User: The target is the ribonuclease P protein component from Candidatus Uhrbacteria: MLSAENRLRKKKDFEILFAKGKNVFDTLYGVRFRKNMLPVSRFAFVVGTKVSKSAVVRNRIRRRLREIIRHRIFSLESGYDVAFIARVEAKNASFHVLEERMDALLKKTPFLKKDV

The starting binder is a nanobody: EVQLLESGGGLVQAGDSLRLSCAASGRTFSLEAMGWFRQAPGKEREFVAAIDWSDGSTYYADSVKGRFTISRDNAKNTVYLQMNSLKPEDTAIYYCAAMIFLLEGWYSNPVYYDYWGQGTQVTVSS

In silico complex, binder last:
Amino acid sequence: MLSAENRLRKKKDFEILFAKGKNVFDTLYGVRFRKNMLPVSRFAFVVGTKVSKSAVVRNRIRRRLREIIRHRIFSLESGYDVAFIARVEAKNASFHVLEERMDALLKKTPFLKKDV
Amino acid sequence: EVQLLESGGGLVQAGDSLRLSCAASGRTFSLEAMGWFRQAPGKEREFVAAIDWSDGSTYYADSVKGRFTISRDNAKNTVYLQMNSLKPEDTAIYYCAAMIFLLEGWYSNPVYYDYWGQGTQVTVSS
């Protein structure tokens, strides 16, 4: 999957991301992002109980989002803290829809490499 | 982007009631929660109440439970704070706030609120 150094884990870093980061979103996702001072990007994948009360369902959605981003990791810039947040509509979306909508959202961010 | 406009503040006596309003405009379809915070002079901004925009669930700080009621009018994109049995300790600037992403436990942490009003003064005299 993603390596440990590419995981956004600390509560304080998460709070800074939400306090000072920028948003791109649609009906399936939110993407919160901010420049960090590290040589790597760090990612969090957030699926709340509003999306599903079933932990199994939430973990499945989380794994699908991680896979979508893992396949694109070489297309993403280093030096960003990023949270990908599922919204309610993501629960029933097909993997193809999840991918297509993520690609559209990533194009609106500064951490998608331009020449890929 | 969302703009929030509070109204309804003022000077009242202890035991009185007051109703605050917060009208949201702009890209309001993206909001998952709205709430109220307050700040007394020399103190940190503190959570008062919040409402889940989708299912109407409400959350309150312990200091206001039973006295304050948060409600919403989705057609007007407006949230209300009914404040009953007011005490001098309720004196503060009251801020409306709105949140794009509501997760469990986030409603009381101002860090997770994306949009803020300019505030309305509530003064409760003894």

Where does it sit?

Reply: Its CDR3 lies across target strand residues F25, G30, V46 and I85 and helix residues F14 and F18. Binder residues E32, D52 and D114 form salt bridges with target R87, K50 and R32, respectively. Numbering is sequential along each chain, with no antibody scheme. All structures and effects here come from comparing computed models, not from measurement.

User: Each step builds on the best design so far. What does F101->E + L103->V do to target engagement?

Reply: Engagement is predicted to be far weaker. In the starting CDR3, F101 rests against target G30, I85 and R87, and L103 against target V46 and G48. The variant has no reliable pose. A charge and a shorter side chain probably suit this largely nonpolar patch poorly, though their effects cannot be separated.

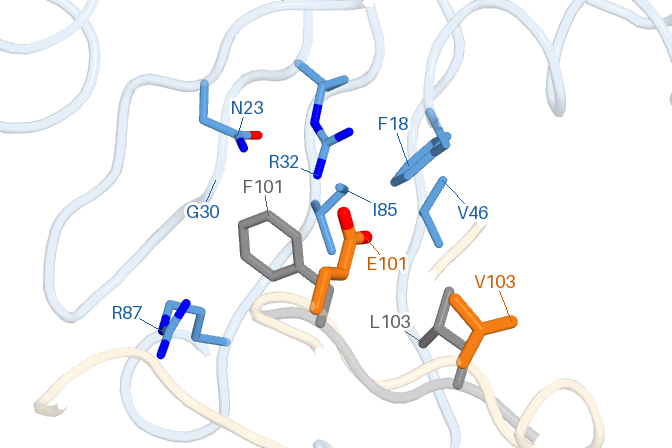
F101->E + L103->V is overlaid on the earlier pose near target G30, V46, I85 and R87, with old side chains gray, new ones orange and target residues blue. Here and below, any dashes link polar atoms that lie close in one sampled model; some don't hold up in repeat predictions, and the text doesn't count them.

User: Is the effect of E32->R + N109->W + D114->N on affinity positive, negative or null?

Reply: Strongly negative, by prediction. The changes remove the acids that CDR1 and CDR3 offer to target R87 and R32, and replace N109, which hydrogen-bonds to target E15. The new placement is uncertain, but lost charge pairing is a plausible cause.

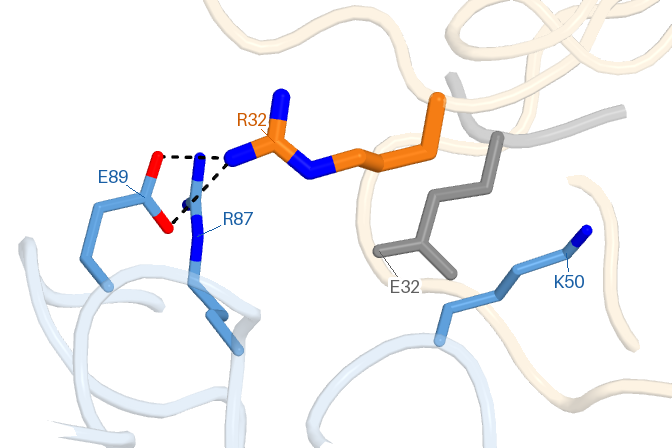
E32->R is shown with target K50, R87 and E89.

User: Is binding worse or better with S54->A + D114->H?

Reply: Predicted binding is worse. Alanine lacks the hydroxyl with which S54, in CDR2, can bond to target K50, and histidine is a poor substitute for an acid opposite target R32. Either loss could matter, and no dependable pose emerges.

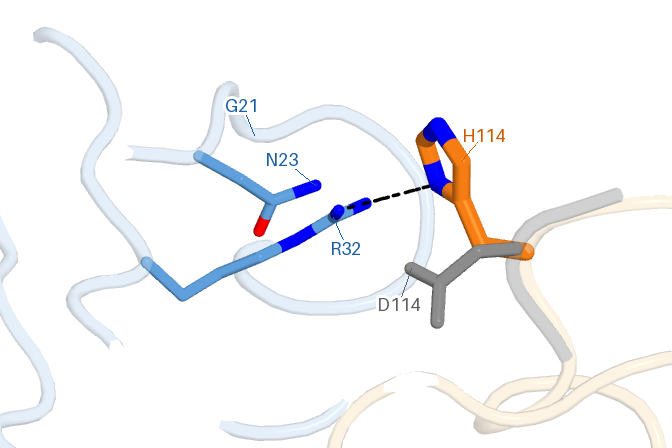
D114->H is shown with target G21, N23 and R32.

User: What is the expected outcome of S54->R + I100->P + E104->D?

Reply: Probably improved binding, making this the best design so far. R54 lies against target K50 in place of the hydrogen bond, while binder D55 gains a salt bridge and S57 a hydrogen bond to that lysine. In CDR3, P100 keeps the contact with target F25, and F101 shifts from target R87 to F25. Where E104 only grazed target T49, D104 packs and hydrogen-bonds there. The shorter acid may fit better, but no change can be credited alone.

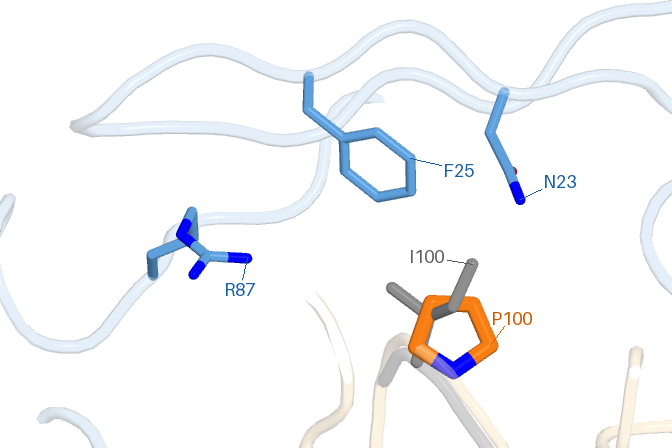
I100->P is shown with target N23, F25 and R87.

User: Does E32->H + D104->N + N109->H improve complementarity?

Reply: No, modelled binding worsens greatly. Beforehand, D104 bonds to target T49, while E32 and N109 only brush target R87 and E15. The variant cannot be placed with confidence. Removing acids beside a basic site may be the cost.

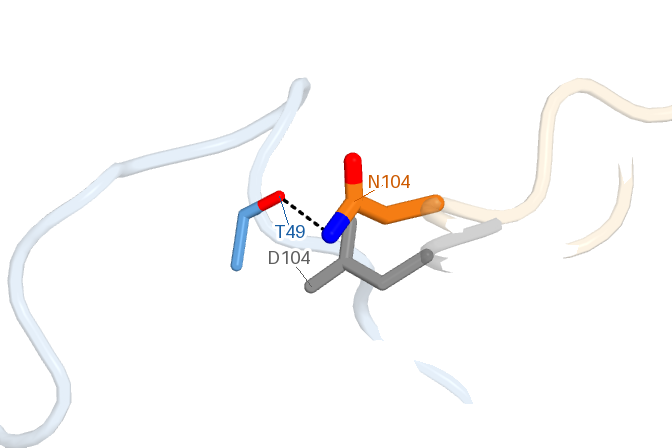
D104->N is shown with target T49.

User: Predict the consequence of E32->Y alone.

Reply: Probably much weaker engagement. The glutamate's faint contact with target R87 gives way to a faint tyrosine contact with target K50. Binder L103 and W106 lose target V46 and F18, although F101 gains F18 and N23. A bulky, neutral ring may both weaken charge attraction and disturb CDR3.

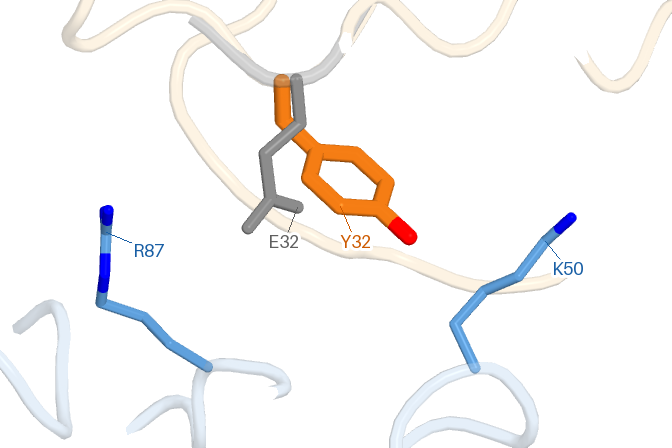
E32->Y is shown with target K50 and R87.

User: Is the effect of D104->H positive, negative or null?

Reply: Negative for predicted affinity. Histidine loses the hydrogen bond and packing with target T49 and finds no lasting partner, while binder R54 leaves target K50. This suggests that the target loop suits a small hydrogen-bond acceptor.

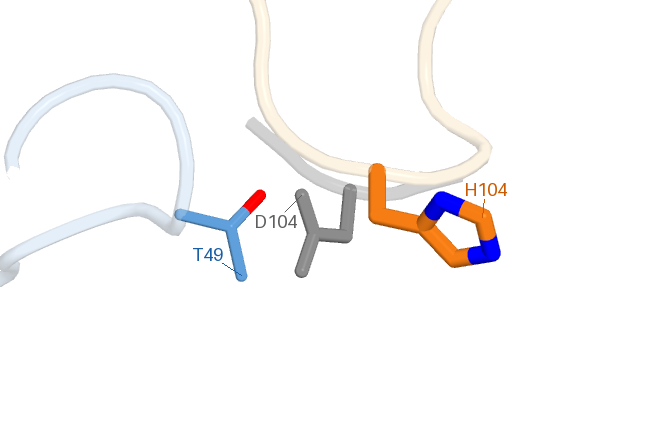
D104->H is shown with target T49.

User: Is binding worse or better with Y59->D?

Reply: Worse, as computed. Y59, in CDR2, lightly touches target K50, and aspartate makes no stable contact. Binder R54 also moves from target K50 to E89. The contacts do not clearly explain the loss, but an extra acid near a lysine is no automatic gain.

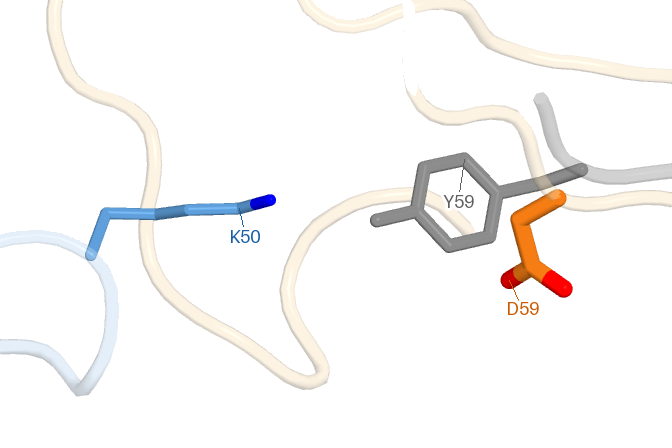
Y59->D is shown with target K50.

User: What should I expect from D52->Y + R54->L + Y59->S?

Reply: Probably diminished binding. Y52 packs against target K50 where D52 formed a salt bridge, L54 reaches target V88 instead of K50, and S59 has no steady partner. The new packing may not repay the lost charge pair, though CDR3 contacts shift as well.

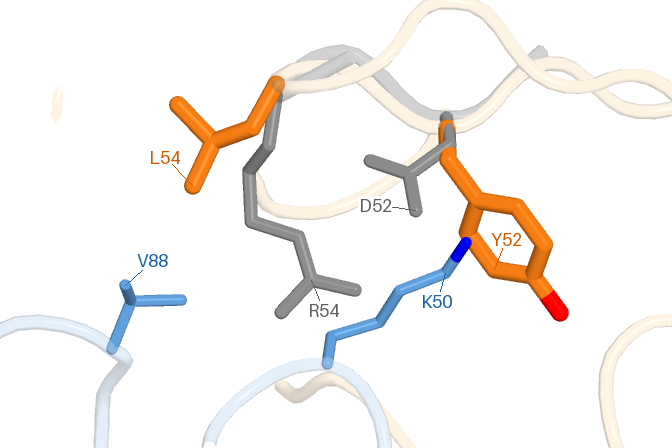
R54->L + D52->Y is shown with target K50 and V88.

User: Does Y112->H improve the fit?

Reply: No, predicted binding is about unchanged, so tyrosine stays. This CDR3 position loses its packing against target F18, while binder F101 gains target N23 and R32. Either the tyrosine contact is dispensable or those gains offset it.

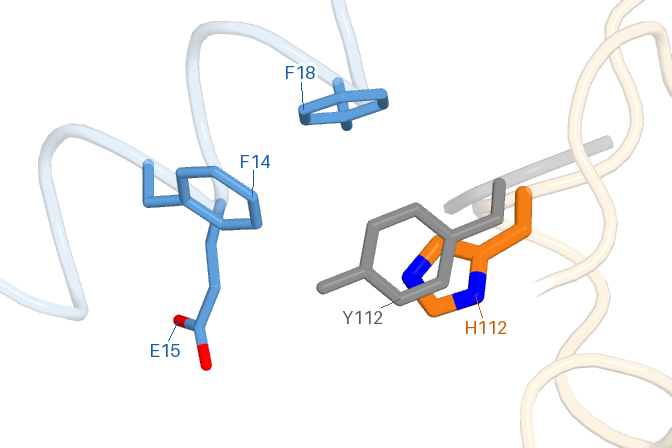
Y112->H is shown with target F14, E15 and F18.

User: What does E32->V do to engagement?

Reply: It probably weakens it. Valine loses even the light touch on target R87, and binder L103 leaves target V46 amid other shifts. Since both a small and a large neutral residue fare worse here, the negative charge itself seems useful.

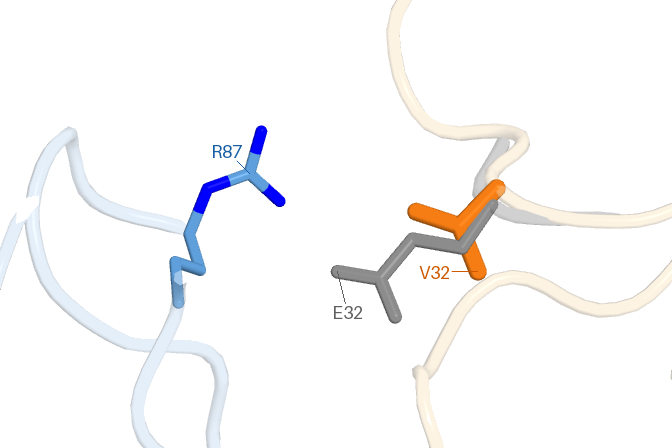
E32->V is shown with target R87.

User: Which way does S30->R + W106->R move affinity?

Reply: The predicted effect is positive, and both changes carry forward. R30, in CDR1, lies against target F25 as serine did. R106, in CDR3, only skims target F14, where tryptophan packed against F14 and F18. Binder R54 leaves target K50 for a salt bridge with E89, despite nearing the like-charged R87, and binder F101 gains target N23. That bridge and the N23 contact also appear in losing variants, so the reason for the gain is unclear.

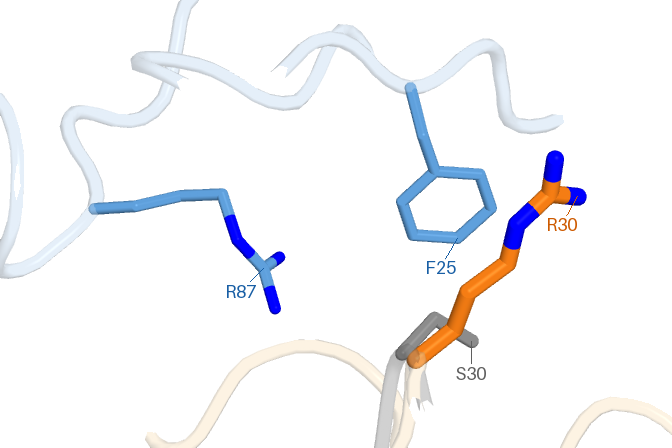
S30->R is shown with target F25 and R87.

User: Is binding worse or better with F101->V?

Reply: Far worse, in the prediction. The phenylalanine spans target N23, F25, G30 and I85, whereas valine reaches only F25 and I85. Binder R30 also loses target F25. Being hydrophobic is apparently not enough, and the broad ring seems needed to cover these strands.

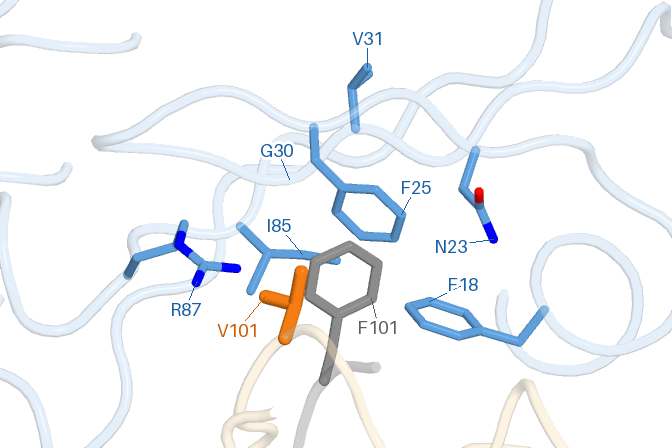
F101->V is shown with target N23, F25, G30 and I85.

User: What is the expected outcome of F101->A + L103->V + D104->S?

Reply: Probably greatly diminished binding. These changes trim the ring covering the target strands, the leucine now against target F14 and F18, and the acid bonded to the side chain and backbone of target T49. No trustworthy pose remains. The result agrees with the single changes at 101 and 104, but does not isolate the valine.

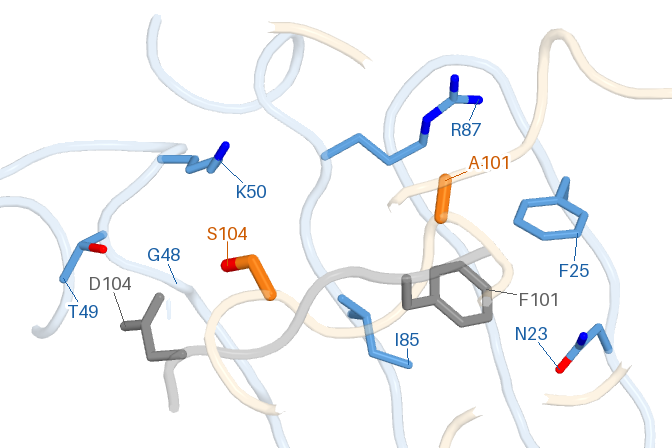
F101->A + D104->S is shown with target N23, F25, G48, T49 and I85.

User: Does R30->F + R54->H + P100->N improve complementarity?

Reply: No, computed binding is about the same, and the changes are not kept. F30 and N100 both still meet target F25, and F30 adds target R87. H54 gives up the arginine's contacts with target V88 and E89, but also its likely repulsion from R87. These positions may be tolerant, or gains and losses may cancel.

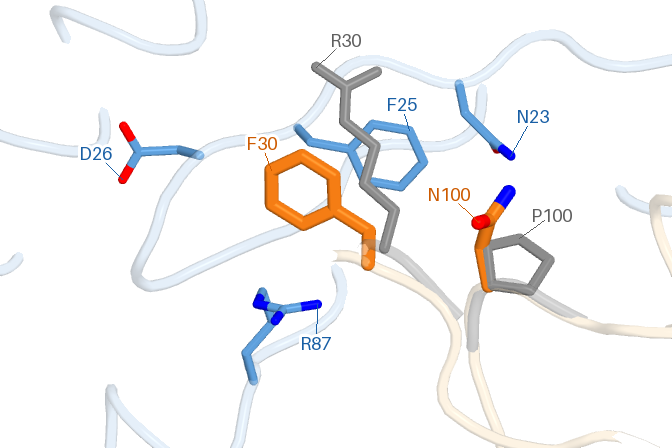
R30->F + P100->N is shown with target N23, F25 and R87.

User: Predict the consequence of L103->F.

Reply: Probably much weaker engagement. Leucine sits against target F14 and F18, while phenylalanine keeps F18, loses F14 and reaches V46 and I85. Those contacts alone do not explain so large a drop, though the rigid ring may fit poorly between helix and strands.

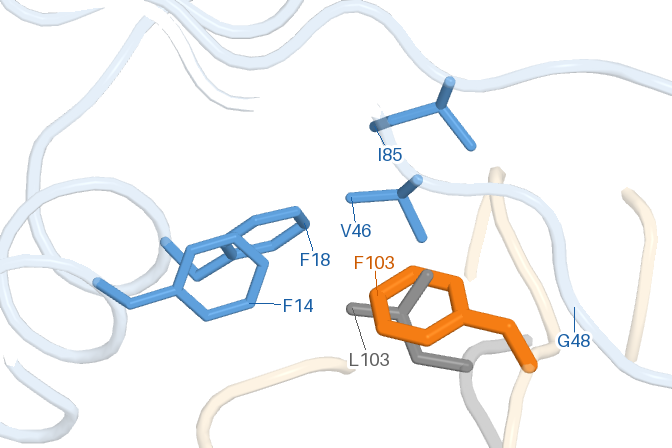
L103->F is shown with target F14, F18, V46 and I85.

User: Is the effect of L102->F positive, negative or null?

Reply: Positive for predicted affinity, and the change is kept. Leucine at this CDR3 position hardly reaches target K50, whereas phenylalanine packs against it, plausibly along the lysine's hydrocarbon stem. Binder R106 also settles against target F14 as L103 leaves it.

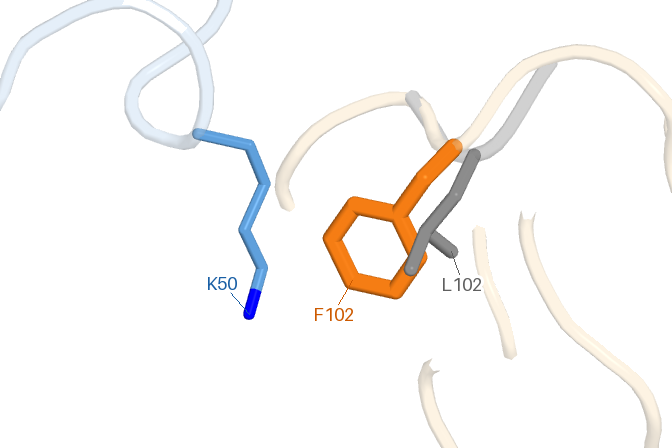
L102->F is shown with target K50.

User: Which design is best overall?

Reply: The one carrying S30->R + S54->R + I100->P + L102->F + E104->D + W106->R. It is predicted to bind far better than the start, with a confidently modelled interface.

Its sequence is: EVQLLESGGGLVQAGDSLRLSCAASGRTFRLEAMGWFRQAPGKEREFVAAIDWRDGSTYYADSVKGRFTISRDNAKNTVYLQMNSLKPEDTAIYYCAAMPFFLDGRYSNPVYYDYWGQGTQVTVSS

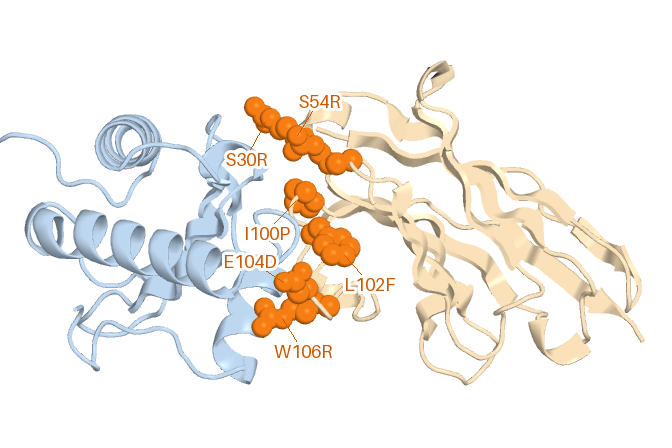
The final complex shows the target in pale blue and the binder in pale orange, with side chains that differ from the start as orange spheres.

User: What does this target want from a binder?

Reply: The predictions favor a closely fitted CDR3: phenylalanine at 101 over target N23, F25, G30 and I85, another at 102 against target K50, leucine at 103 beside target F18, and aspartate at 104 bonding to target T49.

Around that core, they favor matched charges. Binder E32 pairs with target R87, D52 and D55 with target K50, and D114 with target R32, though only E32 is tested alone. Binder Y59 adds a hydrogen bond to K50. Positions 30, 54, 100 and 112 appear more forgiving, and the arginines at 30 and 106 are supported only as a pair.

The predictions argue against shrinking 101, putting phenylalanine at 103, replacing the acids at 32 or 104, or swapping Y59 for aspartate.